# Designing a minibinder against a VCBS repeat-containing protein

The target is a VCBS repeat-containing protein from Rotaria magnacalcarata.

Target sequence: MDLVVANRGDNNVGVFLGYGNGFFVSQKTFTAGSASQPNAVAVGDFNNDMLLDIIIANYGINKVGLLLGHGNGLFVDIKMFSIGYGALPFSVSVGDFNNDRKLDFAVSNEGTNNLKIFLQTC

Starting binder sequence: QWRARTFWVEEDEDDNGPYWIFRSDNGETKRAPMSRRPVVLVFENVRFLPRRIDGRLFVFPAQ

Predicted structure:
Amino acid sequence: MDLVVANRGDNNVGVFLGYGNGFFVSQKTFTAGSASQPNAVAVGDFNNDMLLDIIIANYGINKVGLLLGHGNGLFVDIKMFSIGYGALPFSVSVGDFNNDRKLDFAVSNEGTNNLKIFLQTC
Amino acid sequence: QWRARTFWVEEDEDDNGPYWIFRSDNGETKRAPMSRRPVVLVFENVRFLPRRIDGRLFVFPAQ
Repeated sequence: MDLVVANRGDNNVGVFLGYGNGFFVSQKTFTAGSASQPNAVAVGDFNNDMLLDIIIANYGINKVGLLLGHGNGLFVDIKMFSIGYGALPFSVSVGDFNNDRKLDFAVSNEGTNNLKIFLQTC
Repeated sequence: QWRARTFWVEEDEDDNGPYWIFRSDNGETKRAPMSRRPVVLVFENVRFLPRRIDGRLFVFPAQ
């Protein structure tokens, strides 16, 4: 993965594939949901297929999106996580937060002033 | 496939000065003086890092 950005105004995420020398091919965009206003992104392998996936803080719709990678900068099959009424998610992080060697994600919420951690259970 | 946990931080003050209160959705709380560095862990071995960004208080997992 070379570069992933949240395009808040366009309700999508942009993926730039690099050549490994500082040059990038043209951006591909993938929807983050209607009216989503994504504010932040992070990457990780959440379905254990050895391909990186994208976690999206969808500020406008109070959801986190998980956009599954299919390789070569292609992403499909967004899964939405409800994170609470009025949450306004603005940041996401990836890690093993309970030390069970499974990848988890965390979202920081501006509207509810809390941190919600989603622990992978399988 | 996923289990959600919710954590937050509040500010308060006592005779020894300002402190953080870390809370979780299971009712547990912990306190840490704001003068202490690094900031105290709350959920099992997860360290929380309260940060003020543009005058607003946020909480992040520490690395």

All structures here are computed models of the binder with its target, and all binding outcomes are predictions drawn from them rather than measurements.

## The binder's sixth strand

What does F58Y do to the starting design? F58 sits in the binder's sixth strand, where its ring lies against the target's F90 and E110.

The mutation is predicted to leave binding about the same, so the starting design remains the template, the design on which the next mutant is built. Y58 touches the same target residues as before. The ring probably does the same job in either form, and the added hydroxyl finds no partner on the target.

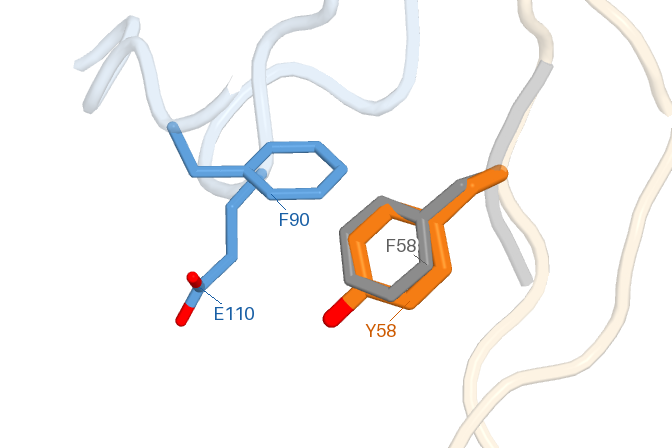
F58Y beside the target's F90 and E110, with the old side chain in gray, the new one in orange and target residues in blue. In every panel, a dashed line is a polar contact in that particular model; a bond that most other predictions lack is treated as absent in the text.

How does R56K, in the same strand, affect binding? The binder's R56 rests against the target's E110, forms a salt bridge with it and donates a hydrogen bond to its backbone.

This mutation is predicted to improve binding greatly, and the mutant becomes the template. K56 still touches the target's E110, but both the salt bridge and the hydrogen bond are gone. Lysine keeps the positive charge in a smaller end group, which may be easier to accommodate, although the contacts themselves do not explain so large a gain.

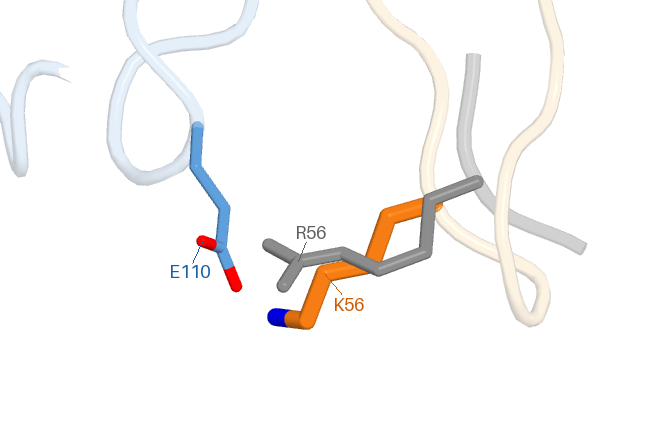
R56K with the target's E110.

## The paired strand and the N terminus

What follows from reversing a charge with R3E? R3 lies in the binder's first strand, which pairs with a strand of the target, and its backbone is hydrogen bonded to that of the target's L119.

Predicted binding hardly moves, and the template keeps R3. E3 makes the same backbone bond. Since this link uses only main-chain atoms, the charge of the side chain seems to matter little.

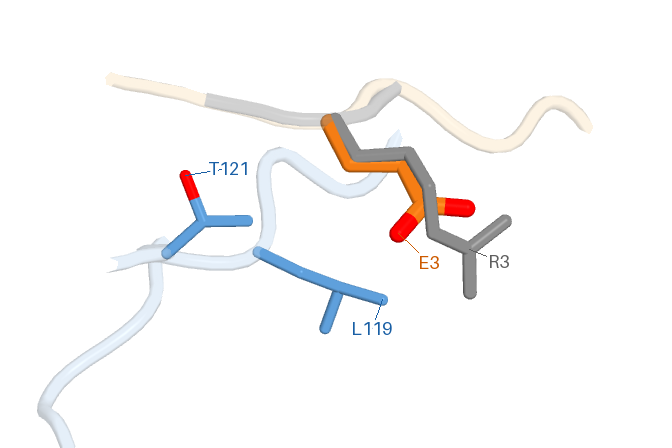
R3E near the target's L119 and T121.

What happens when R5P puts a proline into this strand? The binder's R5 also meets the target through a backbone hydrogen bond, in this case with I117.

Proline is predicted to impair binding, so R5 stays. The bond to the target's I117 survives, P5 touches the target's L119, and the binder's A4 gains a contact and a backbone hydrogen bond with the target's K116. These additions do not account for the loss. A likely cause is proline itself, which lacks an amide hydrogen and restricts the backbone in a way that suits a β-strand poorly.

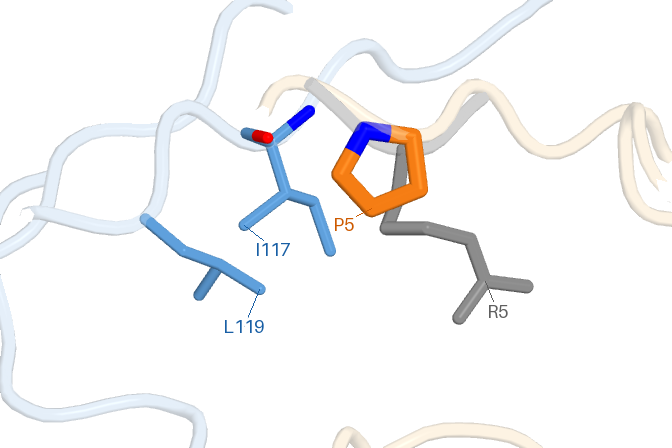
R5P alongside the target's I117 and L119.

Does shortening the first residue with Q1S make a difference? The binder's Q1, just ahead of the first strand, makes backbone hydrogen bonds with the target's T121 and leans against its C122.

The prediction is that serine impairs binding, and the mutation is dropped. S1 keeps the bonds to the target's T121 but no longer reaches C122. The longer glutamine probably supplies useful contact at the end of the paired strands.

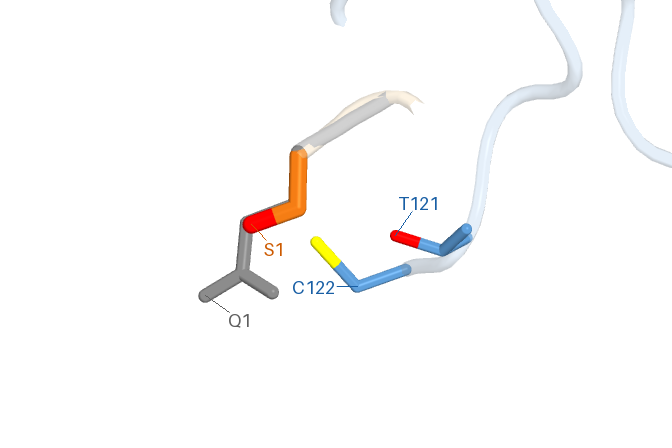
Q1S next to the target's T121 and C122.

## Aromatic side chains at the interface

How does the binder respond to F7M? Its F7, in the first strand, pairs by backbone with the target's L115 and sets its ring against the target's I117.

The mutant is predicted to bind about as well as the template, which keeps F7. M7 retains the backbone bond and loses the I117 contact. Elsewhere, the binder's V46 gains contacts with the target's N98 and L119, and its P61 with the target's A106, while the binder's T6 and V59 lose hydrogen bonds and its K56 leaves the target's E110. Flexible, nonpolar methionine appears to be an adequate substitute, with gains and losses perhaps cancelling.

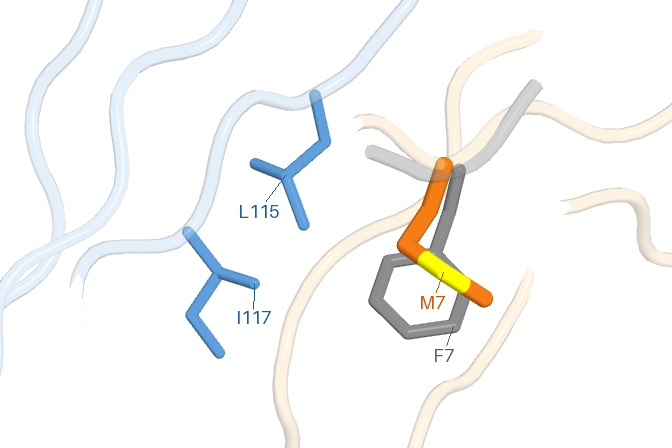
F7M with the target's L115 and I117.

What does the larger ring of F60W bring? In the template, the binder's F60 lies in the sixth strand and touches the target's F90 and S108.

Tryptophan is predicted to impair binding and is not carried forward. W60 stays against the target's F90 and forms hydrogen bonds with its S91 and S108. The binder's P61 also reaches the target's A106, while its K56 loses touch with the target's E110. The extra bulk may be awkward here, and new hydrogen bonds need not help when the same groups could otherwise bond to water.

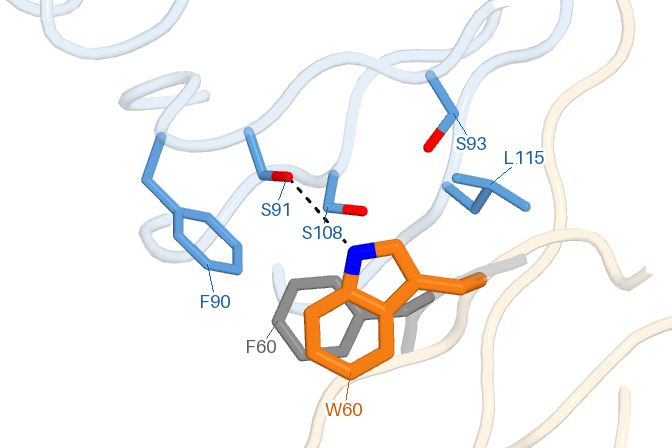
F60W among the target's F90, S91, S93, S108 and L115.

What about a branched side chain at position 7, as in F7I? The residue replaced is again the binder's F7, with its backbone bond to the target's L115 and its ring on the target's I117.

This change is predicted to impair binding, and F7 remains. Like methionine, isoleucine keeps the backbone bond and loses the I117 contact, so that loss alone cannot explain the result. In this mutant the binder's V46 also parts from the target's I117, and its F60 from the target's F90. Isoleucine branches close to the backbone and may fit less easily than phenylalanine or methionine, disturbing contacts further away.

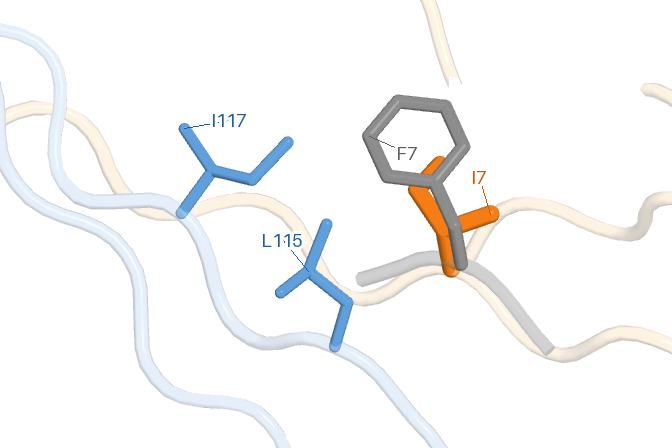
F7I beside the target's L115 and I117.

How does F58Y fare now that the template carries R56K? The binder's F58 still lies against the target's F90 and E110.

On this template, tyrosine is predicted to impair binding, and the mutant is set aside. Y58 keeps both contacts and adds a hydrogen bond to the target's E110. The binder's P61 gains the target's A106, and its V46 loses the target's F97. The hydroxyl brings no predicted benefit on either template, and its new bond may come at the expense of the fit elsewhere. The same mutation can evidently behave differently once a neighbour has changed.

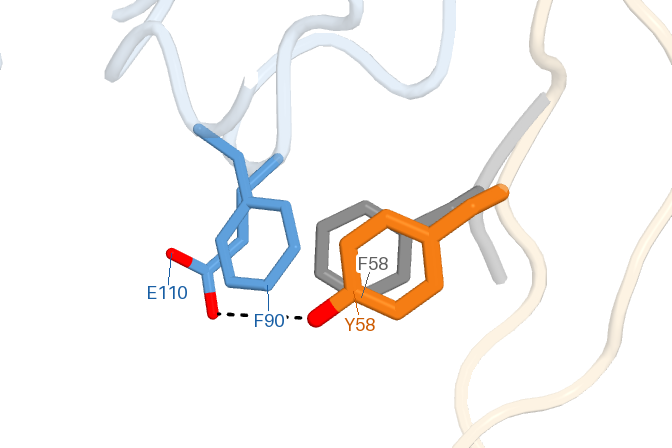
F58Y with the target's F90 and E110.

What is the effect of W2V, near the start of the first strand? The binder's W2 nestles among the target's F46, F81, F105, F118, L119 and Q120, a largely aromatic patch.

Valine is predicted to impair binding, so the template keeps W2. V2 still touches the target's F81, F118 and L119, but loses F46, F105 and Q120. It is probably too small to cover this broad hydrophobic surface.

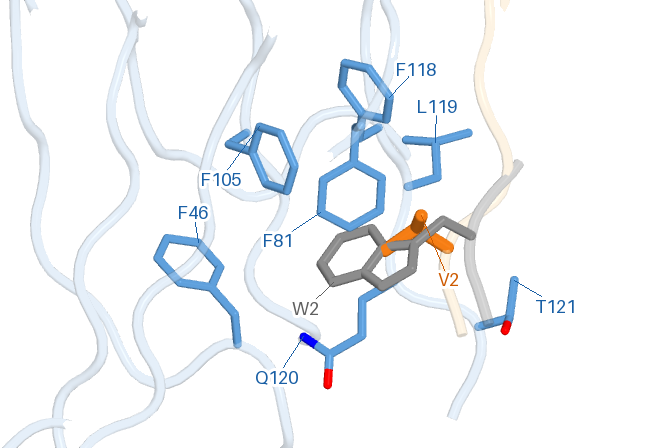
W2V among the target's F46, F81, F105, F118, L119, Q120 and T121.

## A binder loop and the fifth and sixth strands

Does M34A, in one of the binder's loops, affect the complex? M34 has no lasting contact with the target.

No real change in binding is predicted, and M34 is retained. A34 makes no lasting contact either. Some contacts shift elsewhere: the binder's K56 moves from the target's E110 to N113, its P61 gains the target's A106, and its V46 loses the target's F97 and I117. Position 34 seems too remote to matter much, and such shifts need not signal a change in predicted affinity.

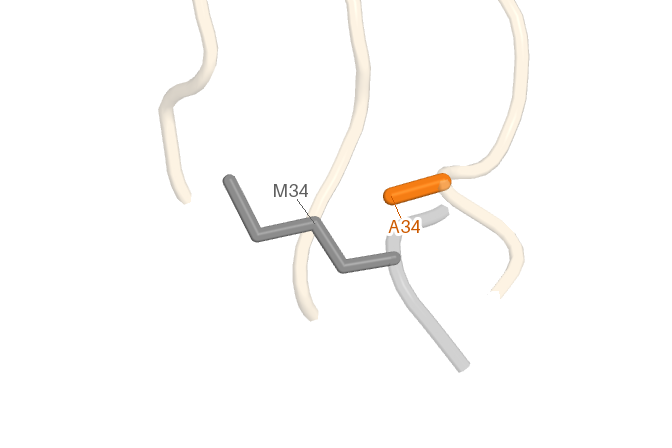
M34A in the binder, with no target residue close enough to be drawn.

What comes of trading a ring for a small branched side chain with F48V? F48, in the binder's fifth strand, presses against the target's L115 and I117.

The mutation is predicted to improve binding, making F48V/R56K the template. V48 touches the target's F97 instead, and the binder's R47 gains a backbone-to-backbone hydrogen bond with that same residue. The binder's F7 and F22 now lie against the target's L115, while its V46 loses the target's F97 and I117, and its K56 loses the target's E110. Removing the bulky ring plausibly lets the binder settle differently, with its backbone nearer the target's F97 loop and other rings covering L115.

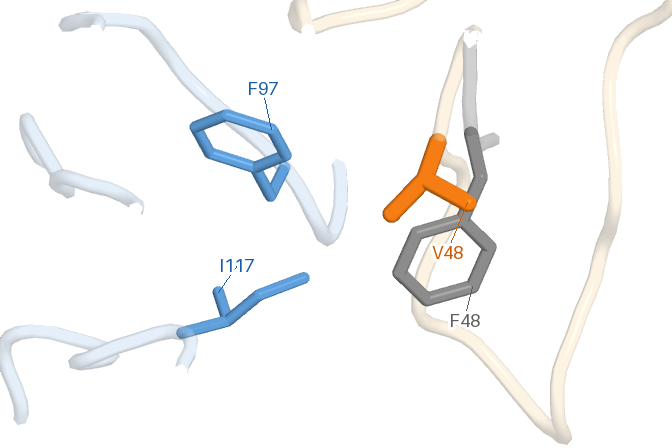
F48V with the target's F97 and I117, the old binder laid onto the new pose.

How does a positive charge at position 58, from F58R, affect this template? The binder's F58 now touches the target's F90 and S91.

Arginine is predicted to improve binding, and it joins F48V/R56K in the template. R58 keeps the contact with the target's S91 but not with F90. The binder's V48 also loses the target's F97, and its L57 loses a backbone hydrogen bond to the target's S108. These losses leave the gain unexplained. One possibility is that a flexible, positive side chain suits a region that holds serines and the acidic E110 of the target.

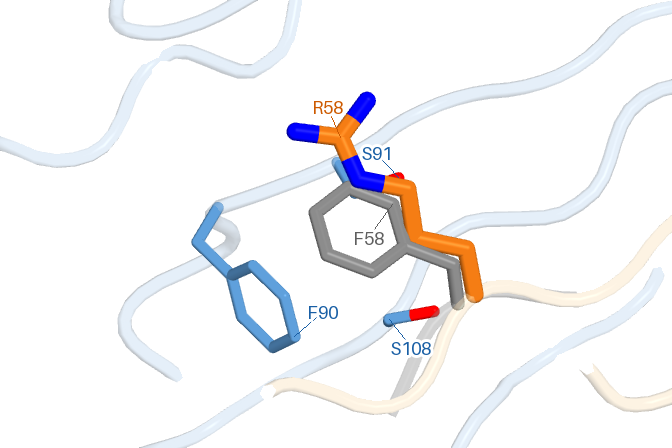
F58R near the target's F90, S91 and S108.

## Side chains along the paired strand

What does histidine do at position 3, in R3H? The binder's R3 is still linked to the target's L119 through the backbone alone.

Binding is predicted to stay much as it is, and R3 is kept. H3 preserves the backbone bond, just as glutamate does. With arginine, glutamate and histidine faring alike, this position appears to contribute mainly its main chain.

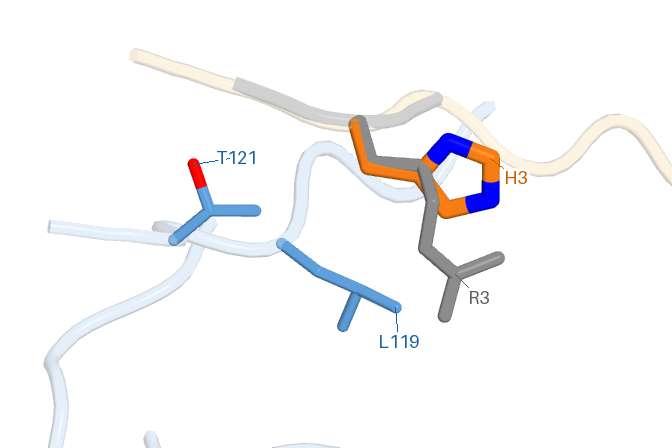
R3H beside the target's L119 and T121.

How does a smaller aromatic ring, W2F, compare? The binder's W2 continues to contact the target's F46, F81, F105, F118, L119 and Q120.

The mutant and the template come out about level in predicted binding, so W2 stays. F2 reaches all the same target residues. Taken with W2V, this suggests that the patch calls for a large hydrophobic side chain, and that either ring is large enough.

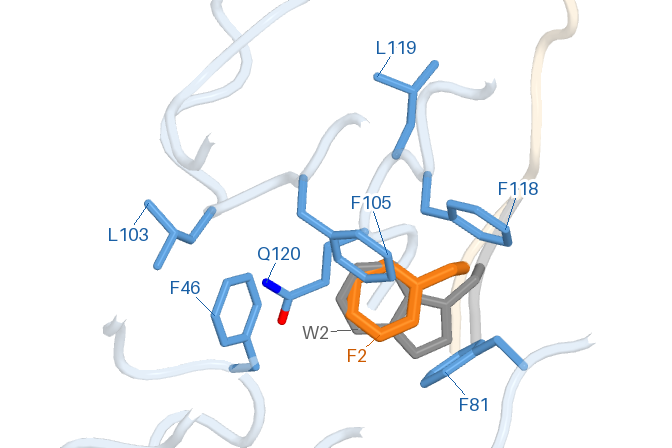
W2F among the target's F46, F81, L103, F105, F118, L119 and Q120.

What happens when T6M replaces a small polar side chain with a longer nonpolar one? The binder's T6 touches the target's N114 and K116 and is hydrogen bonded to K116.

The swap is predicted to be roughly neutral for binding, and the template keeps T6. M6 holds both contacts without the hydrogen bond, and the binder's A4 gains a contact with the target's K116. The bond is probably dispensable, or else the added contact makes up for it.

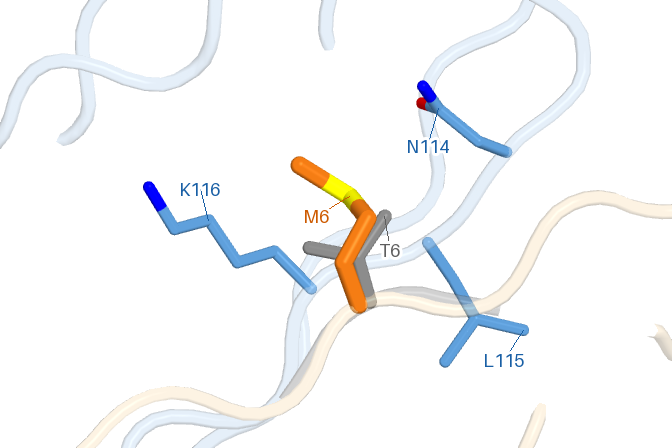
T6M alongside the target's N114, L115 and K116.

## The whole interface

The best design is F48V/R56K/F58R. Together these mutations are predicted to improve binding greatly over the starting design, and the interface is modelled with confidence.

Final binder sequence: QWRARTFWVEEDEDDNGPYWIFRSDNGETKRAPMSRRPVVLVFENVRVLPRRIDGKLRVFPAQ

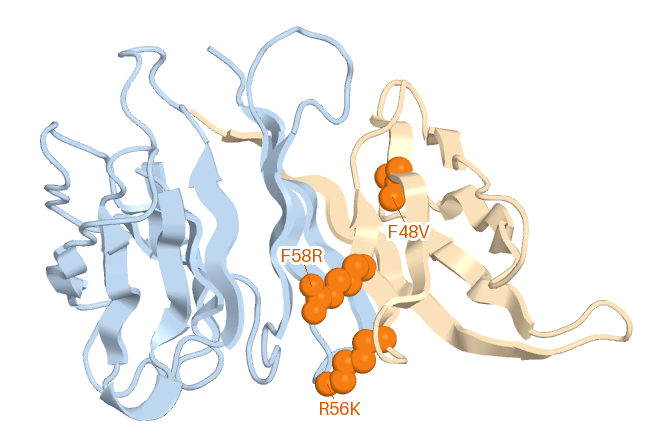
The whole final complex, with the target in pale blue, the binder in pale orange and the side chains of F48V/R56K/F58R as orange spheres.

The predictions favor a binder whose first strand pairs with the target from N113 to T121, through the backbones of binder residues 1, 3, 5, 7 and 9. Along it, they favor glutamine over serine at position 1, tryptophan or phenylalanine at position 2 for the target's aromatic patch, and phenylalanine or methionine at position 7. Binder positions 3 and 6 tolerate the substitutions tried.

In the rest of the binder, the predictions favor the smaller valine at position 48, beside the backbone bond from R47 to the target's F97. They also favor lysine at 56, which in the final model touches the target's F90 and forms a salt bridge with its E110, and arginine at 58, against the target's S91. The choices to avoid, on these predictions, are serine at 1, valine at 2, proline at 5, isoleucine at 7, tyrosine at 58 and tryptophan in place of phenylalanine at 60.